Designing a minibinder against a Mut7-C RNase domain

The exposed edge of a beta strand offers backbone groups for hydrogen bonding, but water can satisfy those too. A binder has to replace that water while also fitting the surrounding side chains, here a mixture of aromatic, aliphatic and polar groups. The target is a Mut7-C RNase domain-containing protein from Actinomycetota, and the binder has 74 residues. All structures and binding effects below are computed predictions, with no experimental measurement behind them.

Target sequence: MTSSEPCFIADRMLGRLARYLRLMGYDVSYPPSTSDAHLIAMARAEGRVLLTRDHGISLREGPRAGAPVVIEIRSSQILHQLRQLVQEGWVTRFLEPRCPVCNARLKAMEEWEARHLLPPYTLATQESFNFCRSCNCVLWEGSHWKDFRARIAHALNPR

Starting binder: QPGIKYVLIYEPNGNDKEEELYEETQKVVNSPFDEEKFLKALEILKKEGLSELYPKLLDMYEFKKRIYEEEQAQ

Backbone model:
Amino acid sequence: MTSSEPCFIADRMLGRLARYLRLMGYDVSYPPSTSDAHLIAMARAEGRVLLTRDHGISLREGPRAGAPVVIEIRSSQILHQLRQLVQEGWVTRFLEPRCPVCNARLKAMEEWEARHLLPPYTLATQESFNFCRSCNCVLWEGSHWKDFRARIAHALNPR
Amino acid sequence: QPGIKYVLIYEPNGNDKEEELYEETQKVVNSPFDEEKFLKALEILKKEGLSELYPKLLDMYEFKKRIYEEEQAQ
Repeated sequence: MTSSEPCFIADRMLGRLARYLRLMGYDVSYPPSTSDAHLIAMARAEGRVLLTRDHGISLREGPRAGAPVVIEIRSSQILHQLRQLVQEGWVTRFLEPRCPVCNARLKAMEEWEARHLLPPYTLATQESFNFCRSCNCVLWEGSHWKDFRARIAHALNPR
Repeated sequence: QPGIKYVLIYEPNGNDKEEELYEETQKVVNSPFDEEKFLKALEILKKEGLSELYPKLLDMYEFKKRIYEEEQAQ
């Protein structure tokens, strides 16, 4: 059965992973401080795959009827976390990016719109900008992120 | 424009100190303009040698200072 891309919910320990997945275009809920029981209930109610570092959650929610899908993230290092999700088939490609702050879809900015909102050196050194209507924020990629993105792209196309 | 936030998508390359400094930089940029906080953050970024963050914060400081001064002149 193939349909839409998976939607995720991340526990509090995985905020960086949630942000990076959003930048790759995946729908990721990242609720503020919540109990394990609430997190599991939200995952079930919203049909989200639960991302966690907590082995205990993984054991409790195993193959039970009505249980959410739970992925135990094995590494503390972000690149390894993303590689696990790629290897396990959960992350398969880049999608239209989402806001790393609020999860909303981003809109590309035209240069004339950016000119009024951004400082001159940023305008001169960056090729593109995105806008999040929900957060009212302008976003752009730094060079370190562009390098990291290229490493993720390689993981998606292993040789 | 009031309420607009600015987000540099930045990878601290696994360096916890660099990540903390990035987070602080983002807070300074997205708080109401405070010249003293900007100048402190610039000093720290320069001392710590954060070559991608420093020029971007300096650019933002000069931009927001100009806007602030224009608003005071009205």

The binder's first strand pairs with the target's edge through backbone hydrogen bonds running from N136 to G142. Its third helix lies against the target's L117 to T122 stretch and also reaches S143. Each mutant is made from the best design so far and compared with it.

After I9Q, how well does the binder bind? Probably far less well, so the starting design stays. In the binder's first strand, I9 nestles among the target's L23, L139, W140, E141 and W145, and its backbone bonds to W140 and G142. With glutamine, no reliable bound arrangement emerges. A likely reason is the cost of burying a polar amide in a largely hydrophobic pocket.

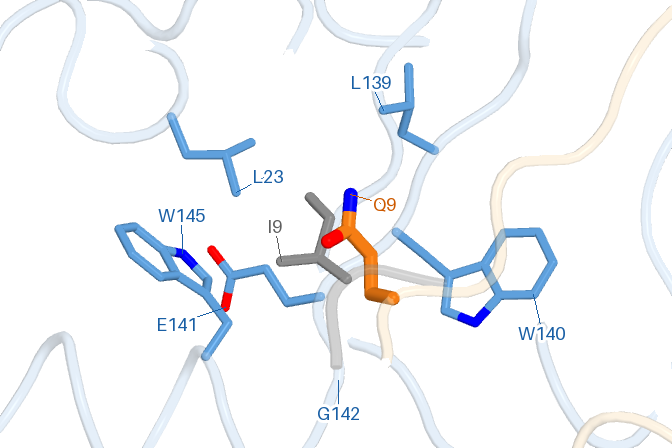
I9Q beside target L23, L139, W140 and W145, with the old side chain gray, the new one orange and target residues blue. These views use one predicted model apiece and draw its polar contacts as dashes; the description keeps to bonds found in a majority of the models.

Does V7M/E19R improve affinity? No, predicted affinity is steady, and the pair is not kept. On the binder's strand, methionine preserves valine's backbone bonds and contact with target L139, but loses C137. In the first helix, E19R trades a salt bridge to target R16 for a positive charge near target R16 and R19. That looks unfavorable, but the separate effects are unknown.

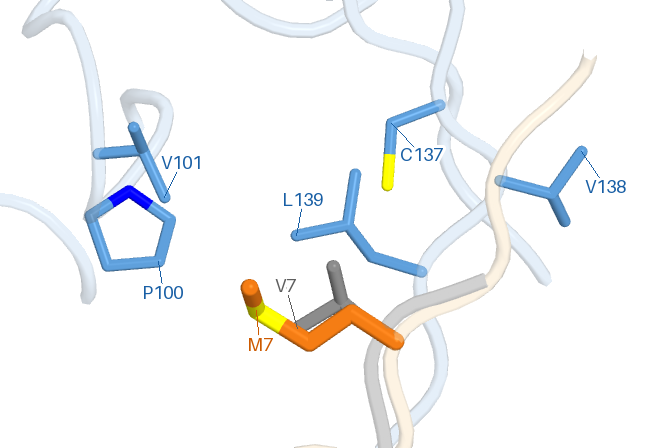
V7M near target C137, V138 and L139.

What affinity change is expected for K56E? An increase, and this mutant becomes the best design so far. Lysine, in the binder's third helix, only grazes target T125, Q126 and W140. Glutamate rests against Y121 and W140 and hydrogen bonds to T122, Q126 and W140. The gain plausibly comes from engaging a surface that lysine left mostly unused.

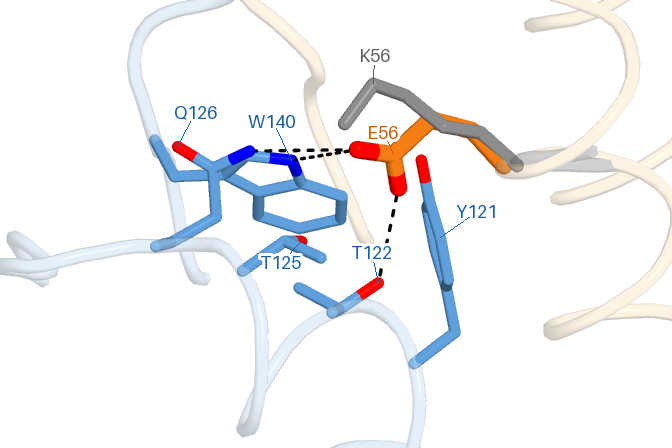
K56E among target Y121, T122, Q126 and W140.

Does V7M/P55R gain or lose affinity? It is predicted to gain, and both substitutions are carried forward. The binder's M7 again keeps the strand pairing and target L139 while giving up C137. In the third helix, arginine retains proline's contact with target Y121 and adds a hydrogen bond to it. Replacing proline may also steady the helix, but neither substitution can be credited separately.

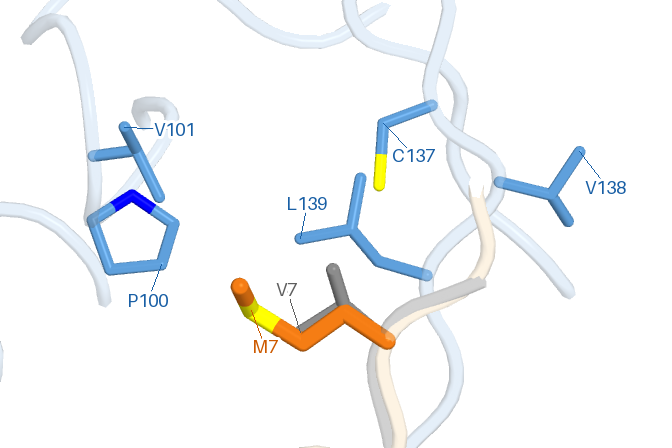
V7M beside target P100, V101, C137 and L139.

How well does the binder bind after E52R? Probably much less well, so it is set aside. In the binder's third helix, E52 sits against target G142 and S143 and accepts hydrogen bonds from the backbone of S143 and H144. Arginine still bonds to those residues and adds a salt bridge to D147, but the backbone bonds vanish, as does the bond from binder E56 to target T122. Arginine's side chain cannot accept hydrogen bonds from backbone NH groups, which may explain the loss.

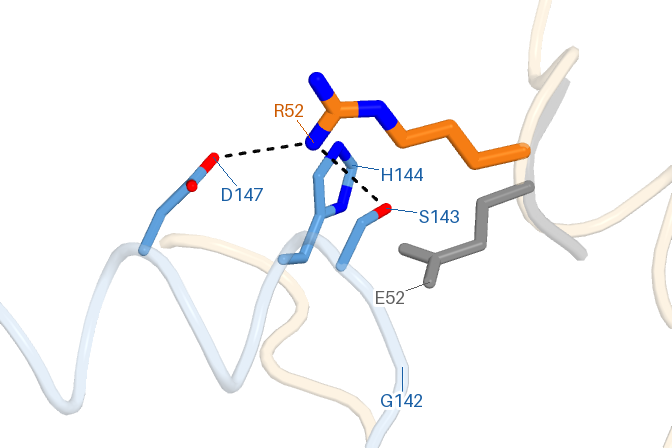
E52R near target G142, S143, H144 and D147.

Could Y10S improve affinity? No, predicted affinity drops sharply, and tyrosine stays. The binder's Y10, in the loop after the first strand, leans on target H144, whereas serine makes no lasting contact. Binder M7 and I9 also lose their backbone bonds to target W140, and M7 now touches P100, V101 and C137. The aromatic ring seems to help hold the neighboring strand in place.

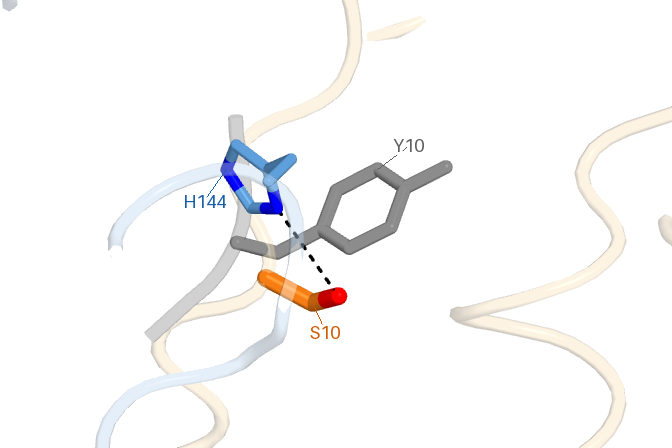
Y10S beside target H144.

What is the expected effect of E56Y on affinity? An increase, making this the best design so far. Tyrosine gives up glutamate's hydrogen bonds to target T122 and W140 but stays against W140. Binder L8 gains contact with target G142, while binder D59 loses its backbone partners at Y121 and T122. Both replacements for the original lysine engage W140, and an aromatic ring may suit that indole better, with no charge to strip of water.

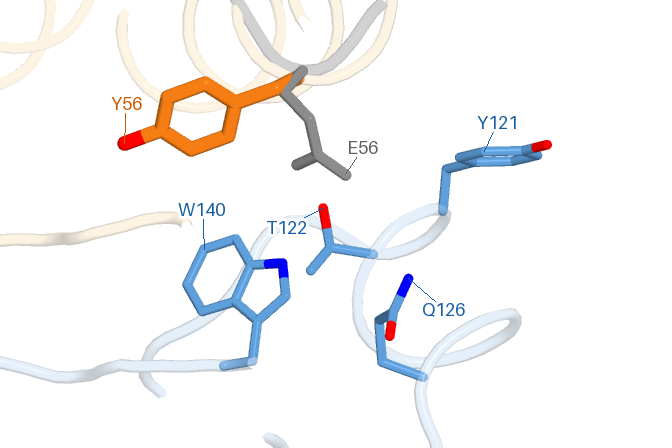
E56Y near target Y121, T122, Q126 and W140.

Is affinity gained or lost with I9L? Neither, by prediction, so isoleucine remains. Leucine preserves the backbone bonds and meets target L23, W140, E141 and W145, though no longer L139. Binder E11 also loses contact with H144 and W145. Set beside the glutamine mutant, this suggests that the pocket needs hydrophobic bulk but tolerates different branching.

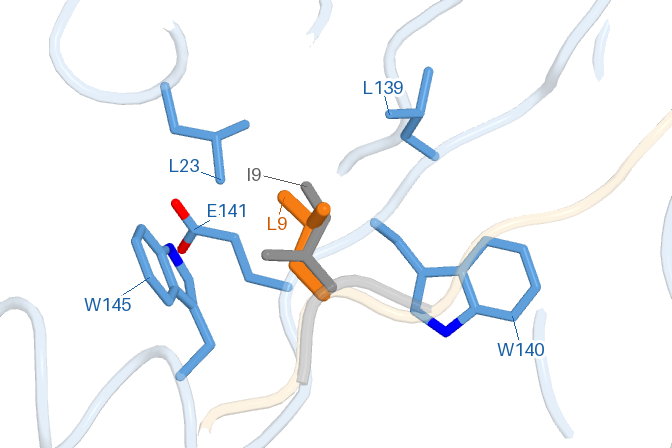
I9L among target L23, L139, W140 and W145.

After E52P/R55W, how well does the binder bind? Probably less well, and neither substitution is kept. Proline cannot reproduce the hydrogen bonds from binder E52 to target S143 and H144, and only brushes them. Tryptophan, despite its size, makes less contact with target Y121 than arginine did. Losing the glutamate fits the earlier E52R result, although either substitution could contribute.

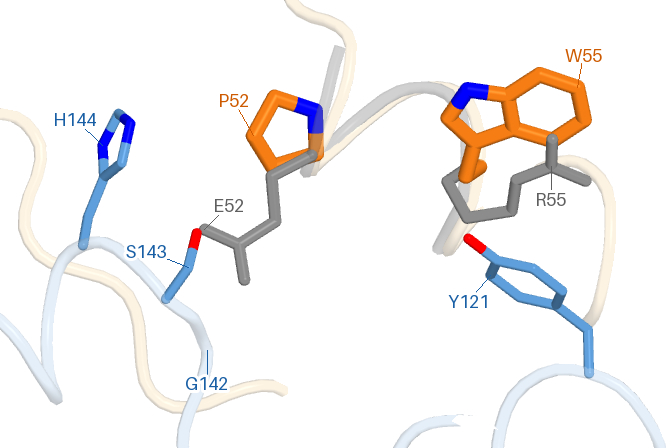
E52P/R55W near target Y121, G142, S143 and H144.

Would E11S raise affinity? No, predicted affinity holds level, and the design stays as it is. The binder's loop residue E11 hydrogen bonds to target Y20 and lies against Y20, H144, W145 and F148. Serine keeps all of this except the H144 contact, so the negative charge appears dispensable.

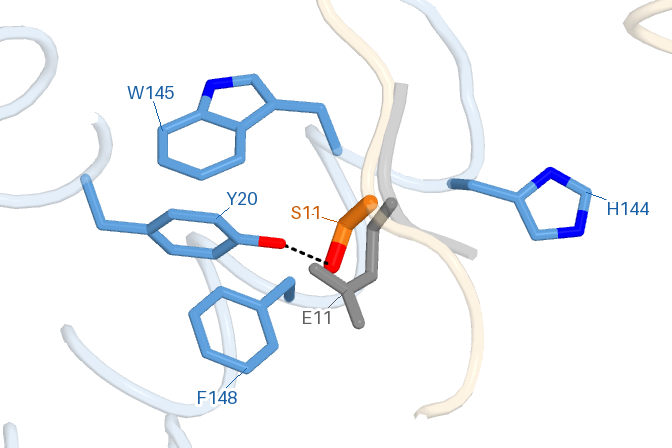
E11S among target Y20, H144, W145 and F148.

What affinity change should we expect from E19M? None to speak of, and it is not adopted. Methionine replaces the binder's salt bridge to target R16 with simple contact, while binder E11 forms a salt bridge to R16 instead. That may compensate, or the original ion pair may be worth little, as the V7M/E19R result also suggests.

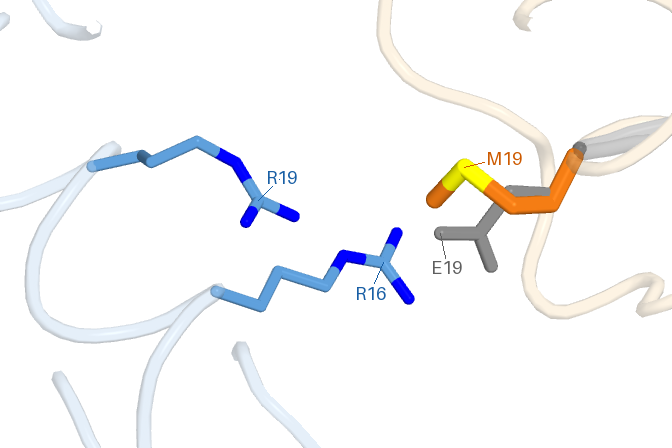
E19M beside target R16 and R19.

Does D59A gain or lose affinity? Neither: predicted affinity is conserved, and aspartate is retained. In the binder's third helix, alanine still touches target P119 and Y121 but cannot make aspartate's hydrogen bond to T122. That bond apparently adds little, perhaps because water is an equally good partner.

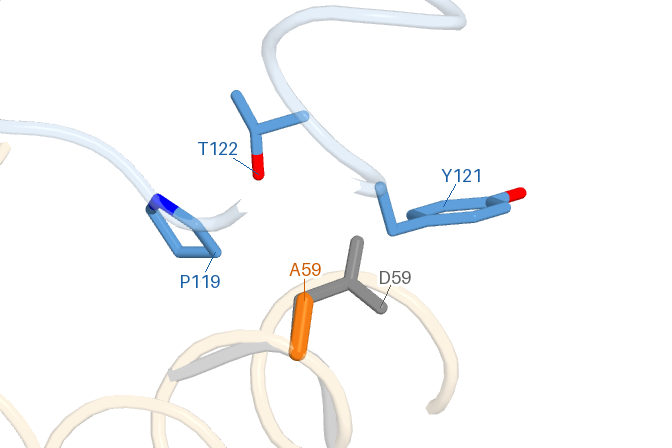
D59A against target P119, Y121 and T122.

How well does E52R bind now that the binder carries Y56? Probably less well than the best design so far, so E52 stays. Arginine touches and hydrogen bonds to target S143, but loses G142, H144 and the bonds to the target backbone. No D147 salt bridge forms this time. A loss in both backgrounds supports the need for a hydrogen bond acceptor here.

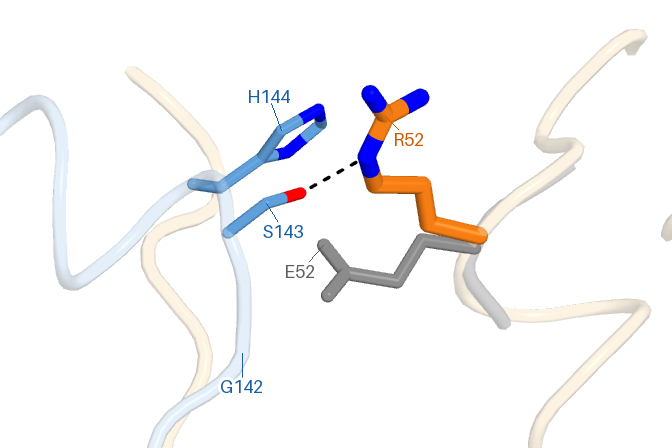
E52R beside target G142, S143 and H144.

Does R55Q strengthen binding? No, predicted affinity is steady, and arginine is kept. By now the binder's R55 rests against target Y121 without its earlier hydrogen bond, and glutamine does the same. Positive charge therefore seems unnecessary here, and is unlikely to explain the earlier V7M/P55R gain.

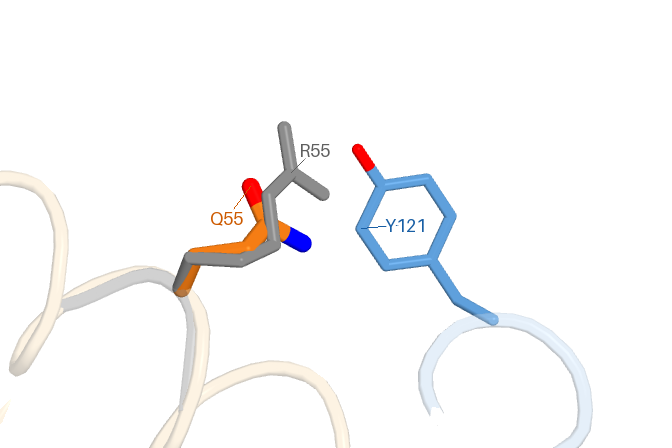
R55Q beside target Y121.

What change in affinity is expected for F63M? Essentially none, so phenylalanine stays. In the binder's third helix, F63 covers target L117, L118 and P119, while methionine reaches only L118 and P119. A flexible nonpolar chain appears to serve this hydrophobic patch about as well as a ring.

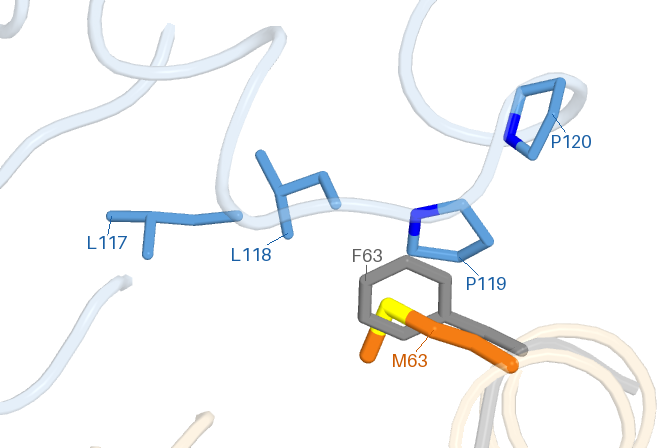
F63M against target L117, L118 and P119.

Does E18K bind more tightly or more weakly? Neither, in the prediction, and it is left behind. In the binder's first helix, E18 only skims target H144, and lysine has no persistent partner. Binder E52 gains some contact with H144. Position 18 is probably too peripheral for charge reversal to matter.

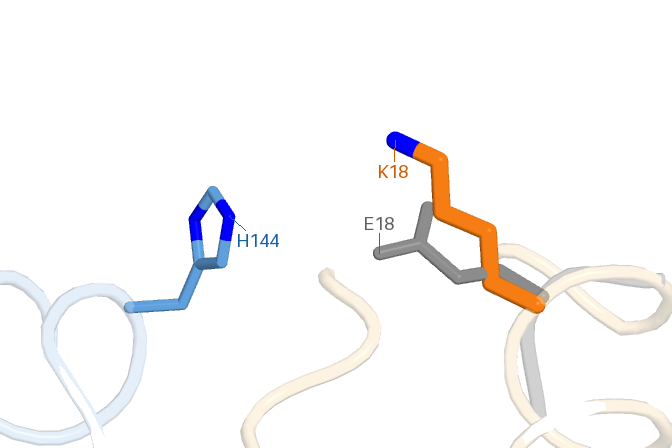
E18K near target H144.

After P2Y/G3T, how well does the binder bind? Probably about as well as before, and the pair is not adopted. Both lie in the binder's opening loop. Proline has no regular target contact, and tyrosine merely grazes N136. Threonine preserves glycine's hydrogen bond to N136, which uses the binder's backbone and so needs no particular side chain.

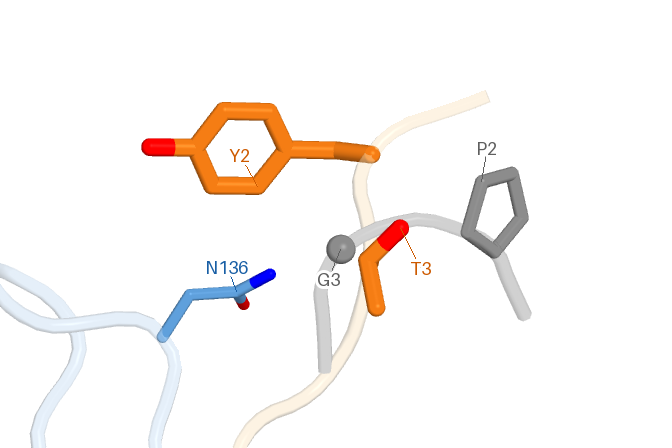
P2Y/G3T near target N136.

Can E11I improve affinity? No, predicted affinity is about the same, and glutamate remains. Isoleucine loses the side-chain hydrogen bond to target Y20 and the H144 contact, keeps touching Y20, W145 and F148, and reaches I78 and L79. The backbone of binder Y10 now bonds to Y20. New nonpolar contact may offset the polar losses, though the serine result suggests that this position is simply permissive.

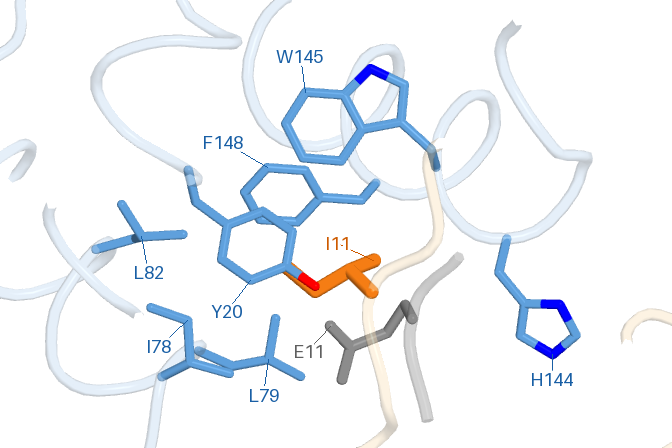
E11I among target Y20, I78, L79, W145 and F148.

The best design overall comes from the E56Y step and carries V7M/P55R/K56Y relative to the start. It is predicted to bind far better than the starting binder, with a confidently modelled interface.

Final binder: QPGIKYMLIYEPNGNDKEEELYEETQKVVNSPFDEEKFLKALEILKKEGLSELYRYLLDMYEFKKRIYEEEQAQ

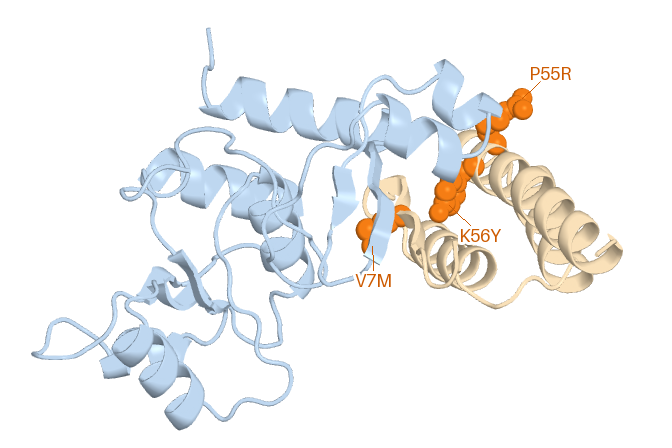
The whole final complex, with the target pale blue, the binder pale orange and the side chains that differ from the start shown as orange spheres.

The predictions favor a binder whose strand stays paired with the target's N136 to G142 edge, supported by a few specific side chains. Binder position 9 wants a hydrophobic residue, isoleucine or leucine, near target L23 and W145. Position 10 favors tyrosine against H144, and position 52 favors glutamate accepting hydrogen bonds from the backbone of S143 and H144. Position 56 should engage W140, with tyrosine the best of those tried. M7 and R55 are favored as a pair, though glutamine serves equally at 55.

There is more freedom at binder positions 2, 3, 11, 18, 19 and 59, and either phenylalanine or methionine suits the hydrophobic patch facing 63. The predictions argue against glutamine in the pocket at 9, shrinking Y10 to serine, the E52P/R55W pair, and arginine at 52, even when it offers a new salt bridge.